# Nanobody variants against the MPN domain of CA_C1241

The target is the MPN domain of UPF0758 protein CA_C1241 from Clostridium acetobutylicum.

Target sequence: KITSPKEAANLVMEQLRSFNKEHLYVIMLNTKNIVIKISDVSVGSLNSSIVHPREVYVEPILKHAASIILCHNHPSGDPKPSNEDLNITKRLYECSKFIGIELLDHIIIGDGIYISLKEEGLL

Starting nanobody, numbered sequentially along the chain: QLQLVESGGGLVQAGGSLRLSCTASGSADAMGWFRQGPGKEREFVAVIFVEVGLTYYVDSVKGRFTISRDNAKNTLYLQMNSLKSEDTAVYYCAALVFSKEYNQEYWGKGTRVTVSS

The two are predicted to dock like this:
Amino acid sequence: KITSPKEAANLVMEQLRSFNKEHLYVIMLNTKNIVIKISDVSVGSLNSSIVHPREVYVEPILKHAASIILCHNHPSGDPKPSNEDLNITKRLYECSKFIGIELLDHIIIGDGIYISLKEEGLL
Amino acid sequence: QLQLVESGGGLVQAGGSLRLSCTASGSADAMGWFRQGPGKEREFVAVIFVEVGLTYYVDSVKGRFTISRDNAKNTLYLQMNSLKSEDTAVYYCAALVFSKEYNQEYWGKGTRVTVSS
Repeated sequence: KITSPKEAANLVMEQLRSFNKEHLYVIMLNTKNIVIKISDVSVGSLNSSIVHPREVYVEPILKHAASIILCHNHPSGDPKPSNEDLNITKRLYECSKFIGIELLDHIIIGDGIYISLKEEGLL
Repeated sequence: QLQLVESGGGLVQAGGSLRLSCTASGSADAMGWFRQGPGKEREFVAVIFVEVGLTYYVDSVKGRFTISRDNAKNTLYLQMNSLKSEDTAVYYCAALVFSKEYNQEYWGKGTRVTVSS
């Protein structure tokens, strides 16, 4: 069960911090915030022209997720969000409202540290 | 500019059925139905991802409502069975088009469904 950005970050930190490329994980949750599945949906630089909303949301639909949390890493170890991170987050958030699967947060993983876009008021 | 025209609303007794249609002037990546009941905010009802045919529903209509699409006619349907008074609302057809950097949302003017006891 995930009740905070810290719990979500801790769940994926050791896997994501170790990658030498950017990976985008989708954490799928049921109505009780229990994790149904975690999927790696993109490898490589994160931007709006590469990350297609369909690819993020198809599996959550198939798994009947009530909500999702996005997590991706910065191989540099610095979790500070880029403009591209903010743009893709906004786009996926708009899709979540249309699709009916809530986007709860987007967490950026650095080297043992993270930033929650929801906590930063950027979601 | 994508235009959406709903039809099929009306008065129906509880337990009855109604089928809503929405004709689109062009293609969309996803299409869906939303509804706004008296004194309530607009809420999600159902969505279909056009290319892959995947569907998703709000819990309150699962098993009673079916969203579908006729690709040849660019027409979206909502089959509503076992209607309840709580389903009374203006139903809106909506479409989502993915561009390179932005999503574009389009909305119909709505069709009224009234479920009498």

All structures and changes in binding reported here are computed, not measured.

## Contacts along the target's helices

Trial 1 makes the swap L54->F at a binder leucine that rests against V58, I61 and L62 on a target helix. The complex with this variant is predicted to hold together far less tightly than the starting one. No reliable pose emerges, so it can only be inferred that the rigid ring is too large for the site.

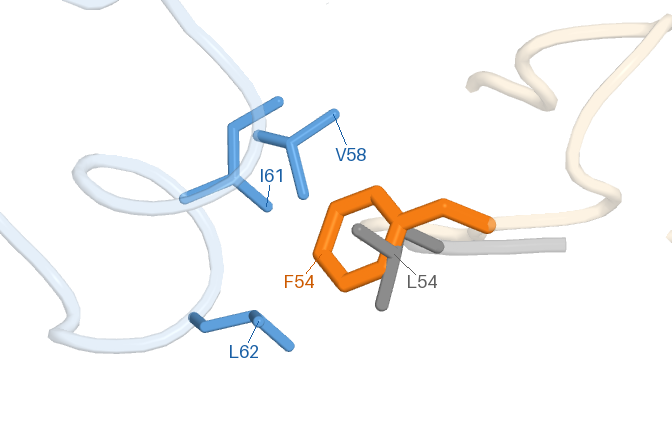
The L54->F swap, with the old side chain in gray, the new one in orange and target V58, I61 and L62 in blue. Each close-up shows one of several predicted models, with close polar atoms joined by dashes; a bond that most other predictions lack is treated as absent in the text.

Trial 2 tests L96->M, where the leucine touches target F98. The variant gains predicted affinity and becomes the best design so far. Methionine keeps that contact and adds target C95, while binder E105 also meets target F98. The flexible, unbranched chain probably reaches further along this hydrophobic surface.

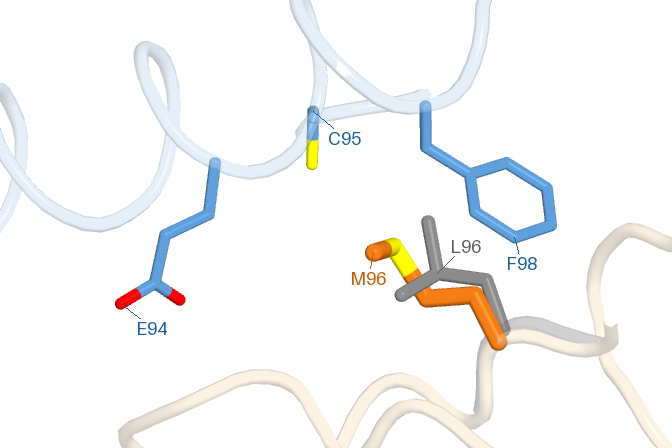
The L96->M swap beside target E94, C95 and F98.

Trial 3 applies V47->L to a valine lying against target F98 and I99. The binder bearing it is expected to stick far worse than the best design so far. Leucine touches the same residues, and binder F49 gains contact with target V58, but binder A30 loses target F98. The extra bulk may shift how the binder sits.

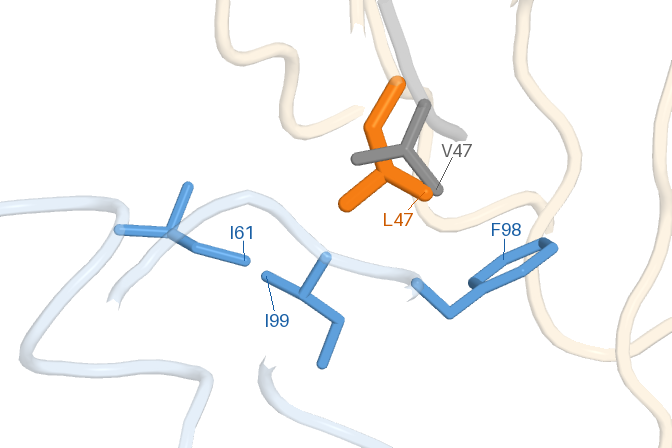
The V47->L swap beside target I61, F98 and I99.

Trial 4 introduces N103->D. The asparagine lies against target R91 and hydrogen-bonds to its backbone, its side chain and target E94. The modelled complex binds far less tightly than that of the best design so far, and its pose is uncertain. Aspartate cannot donate side-chain hydrogen bonds and brings a negative charge near target E94, which likely disrupts the network.

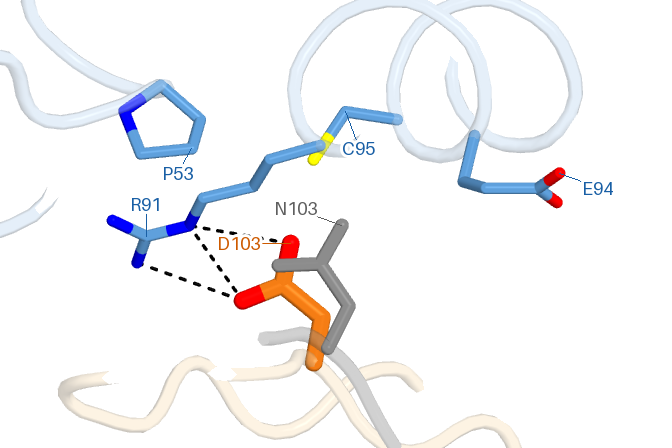
The N103->D swap beside target P53, R91, E94 and C95.

Trial 5 makes K100->R at a lysine whose backbone hydrogen-bonds to target R91. The variant roughly keeps its predicted affinity and is not carried forward. The bond persists, as suits a main-chain interaction, and a new salt bridge between binder D29 and target R54 brings no evident benefit.

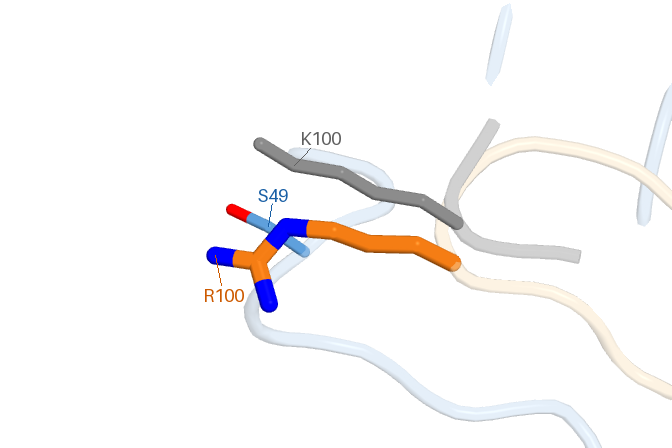
The K100->R swap beside target S49.

Trial 6, V47->I, returns to the valine touching target F98 and I99. This binder is predicted to stick far worse than the best design so far. The contacts are unchanged and do not explain the loss. Since isoleucine and leucine are each one carbon larger than valine, the site probably has no spare room.

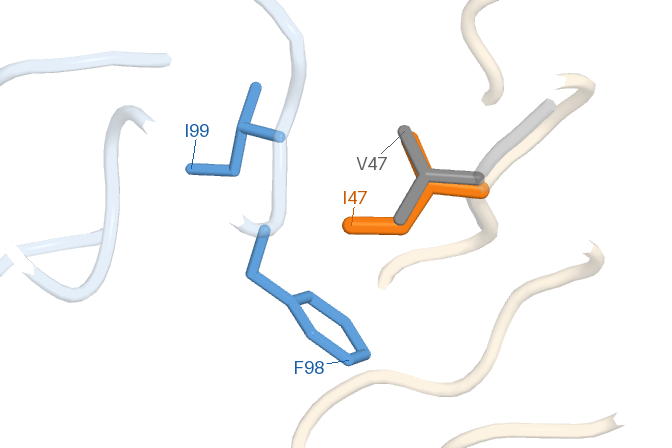
The V47->I swap beside target F98 and I99.

## The rim and the surroundings of target F98

Trial 7 tests Y102->F, where the tyrosine only grazes target R91. The computed complex binds about as tightly as that of the best design so far, which stays in place. Phenylalanine makes the same marginal contact, suggesting that the hydroxyl contributes little.

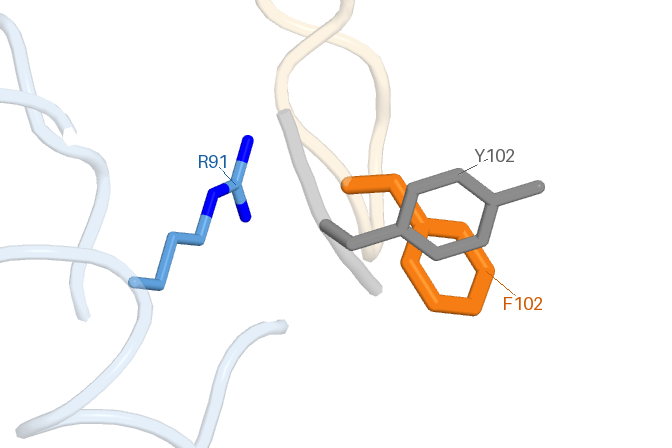
The Y102->F swap beside target R91.

Trial 8 applies Y56->G to a tyrosine that touches target I61 and I101 and hydrogen-bonds to the backbone of target A65. The variant's predicted affinity is about unchanged, and tyrosine is retained. Glycine makes no lasting contact, while binder F49 picks up target V58. That may compensate, or the tyrosine may matter less than its contacts suggest.

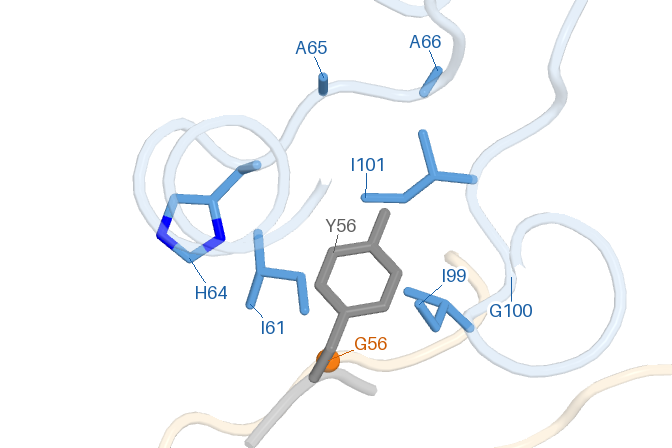
The Y56->G swap beside target I61, H64, A65, A66, I99, G100 and I101.

Trial 9 introduces A94->W at an alanine set against target F98. The resulting binder is expected to stick far worse than the best design so far and cannot be placed reliably on the target. An indole ring probably cannot fit where a methyl group meets the target's phenylalanine.

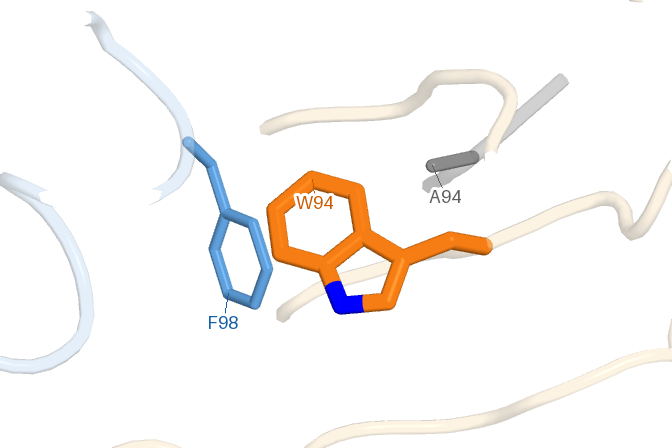
The A94->W swap beside target F98.

Trial 10 makes A30->V at another alanine touching target F98. The complex is predicted to be about as tight as that of the best design so far, and the swap is set aside. Valine keeps the contact, so this position appears to accept modest bulk without profiting from it.

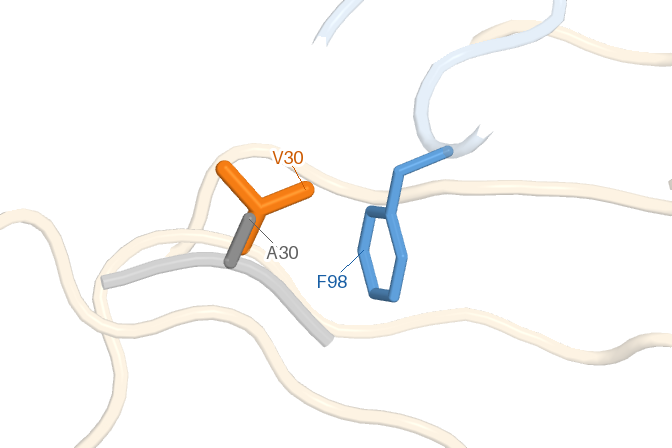
The A30->V swap beside target F98.

## Positions near target R91, R54 and I61

Trial 11 tests S99->L, where the serine hydrogen-bonds through its backbone to target R91. The variant gains computed affinity, and the swap joins L96->M in the best design so far. Leucine keeps the bond and adds no contact, while binder E105 leaves target F98. The contacts do not account for the gain, though leucine might favor a loop shape suited to binding.

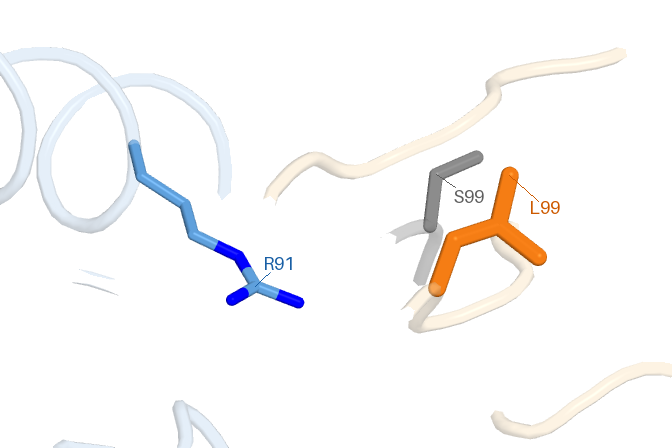
The S99->L swap beside target R91.

Trial 12 applies T55->I to a threonine that just brushes target I61. The binder bearing it is predicted to stick worse than the best design so far. Isoleucine is equally peripheral, so the cause may lie within the nanobody, perhaps in the loss of the threonine hydroxyl.

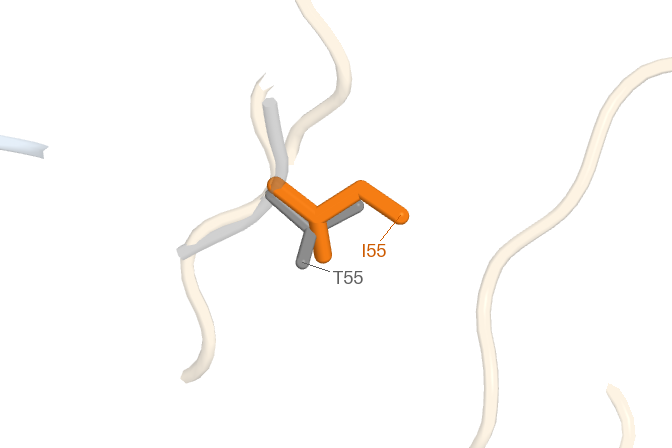
The T55->I swap, with no target residue near enough to be drawn.

Trial 13 introduces E51->Q at a glutamate in only slight contact with target R54. The modelled complex binds about as tightly as that of the best design so far, and glutamate stays. Glutamine hydrogen-bonds to target R54, which may simply offset the lost attraction between opposite charges.

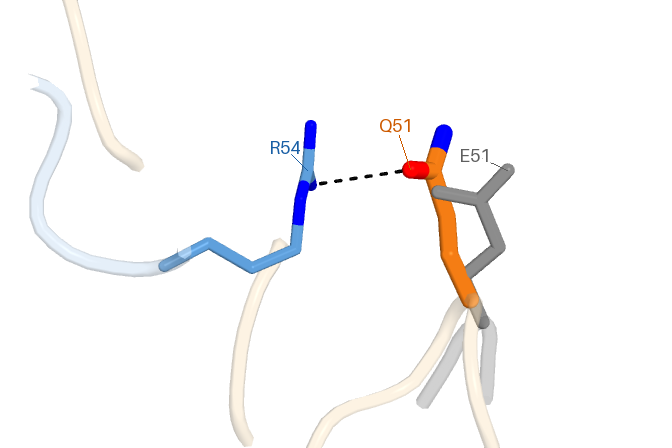
The E51->Q swap beside target R54.

Trial 14 makes F98->E at the binder's own F98, which lies against target H52 and P53. The variant suffers a large loss of predicted affinity. Glutamate gives up target H52, touches target P53 and R54, and forms both a salt bridge with that arginine and a hydrogen bond to its backbone. These bonds probably cannot repay the cost of removing the ring and stripping water from a carboxylate.

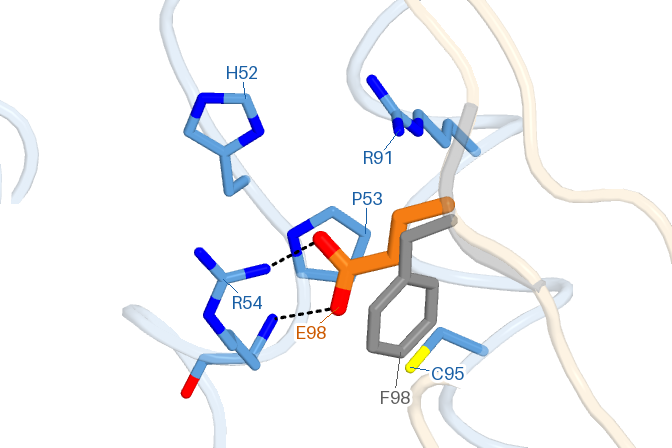
The binder's F98->E swap beside target H52, P53, R54, R91 and C95.

Trial 15 tests F49->A, where the phenylalanine touches target R54, I61 and I99. This binder is expected to stick about as well as the best design so far and is not carried forward. Alanine has no stable contact, binder Y56 gains target H64, and binder L54 loses target V58. The ring seems to offer little net benefit.

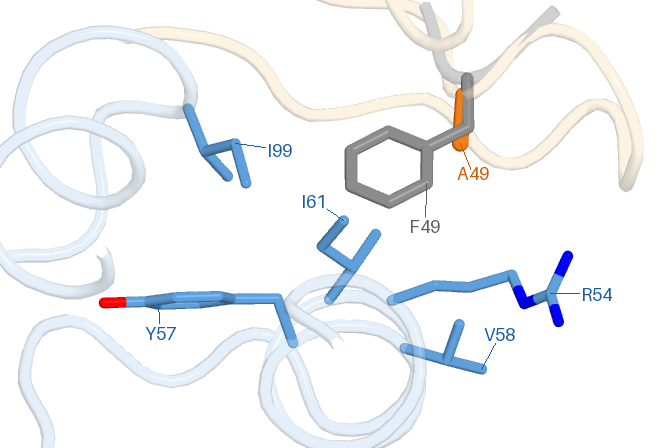
The F49->A swap beside target R54, Y57, V58, I61 and I99.

Trial 16, F49->L, replaces the same phenylalanine against target R54, I61 and I99. The complex is predicted to bind far more tightly than that of the best design so far, and the swap is kept. Leucine touches only target I61, so added contact does not explain the gain. Possibly phenylalanine crowds the site and alanine leaves it empty, whereas leucine fills it without strain.

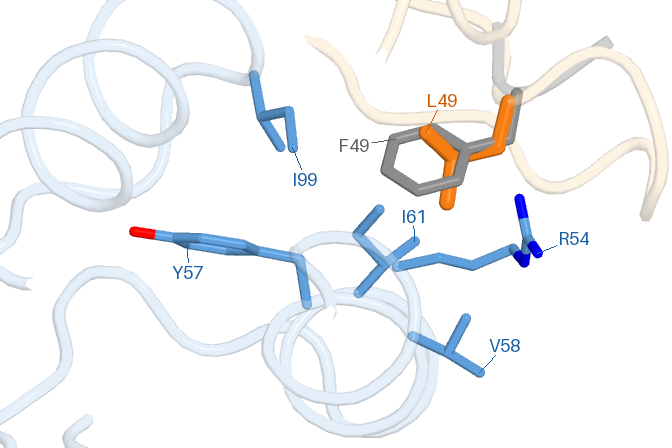
The F49->L swap beside target R54, Y57, V58, I61 and I99.

## The interface as a whole

The best design overall carries F49->L + L96->M + S99->L and is predicted to bind far better than the starting nanobody.

Its sequence: QLQLVESGGGLVQAGGSLRLSCTASGSADAMGWFRQGPGKEREFVAVILVEVGLTYYVDSVKGRFTISRDNAKNTLYLQMNSLKSEDTAVYYCAAMVFLKEYNQEYWGKGTRVTVSS

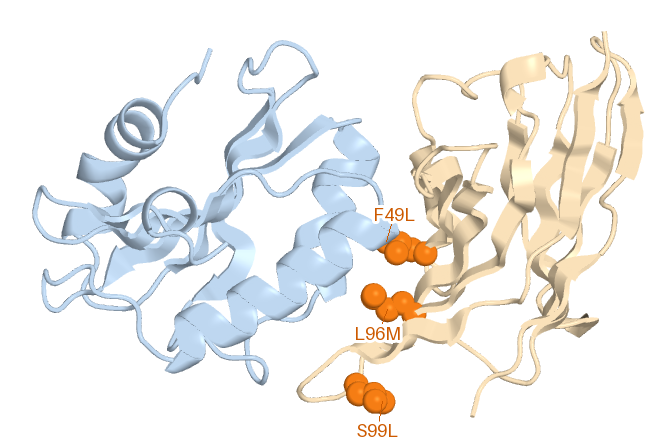
The whole final complex, with the target in pale blue, the binder in pale orange and the side chains that differ from the start as orange spheres.

The predictions favor a closely fitted hydrophobic surface over the target's helices. Around target C95, F98 and I99, this means valine at binder position 47, alanine at 94 and methionine at 96, alongside the untested binder F34 and F44. Leucines at binder positions 49 and 54 suit the patch formed by target V58, I61 and L62, and phenylalanine at binder position 98 suits target H52 and P53.

At target R91 and E94, the predictions favor the neutral amide of binder N103, accompanied by backbone hydrogen bonds from binder positions 99 and 100, with leucine preferred to serine at 99. Binder positions 30, 51, 56, 100 and 102 tolerate the swaps tried. The changes to avoid in the binder, by the same predictions, are added bulk at 47, 54 or 94, a negative charge at 98 or 103, and isoleucine at 55.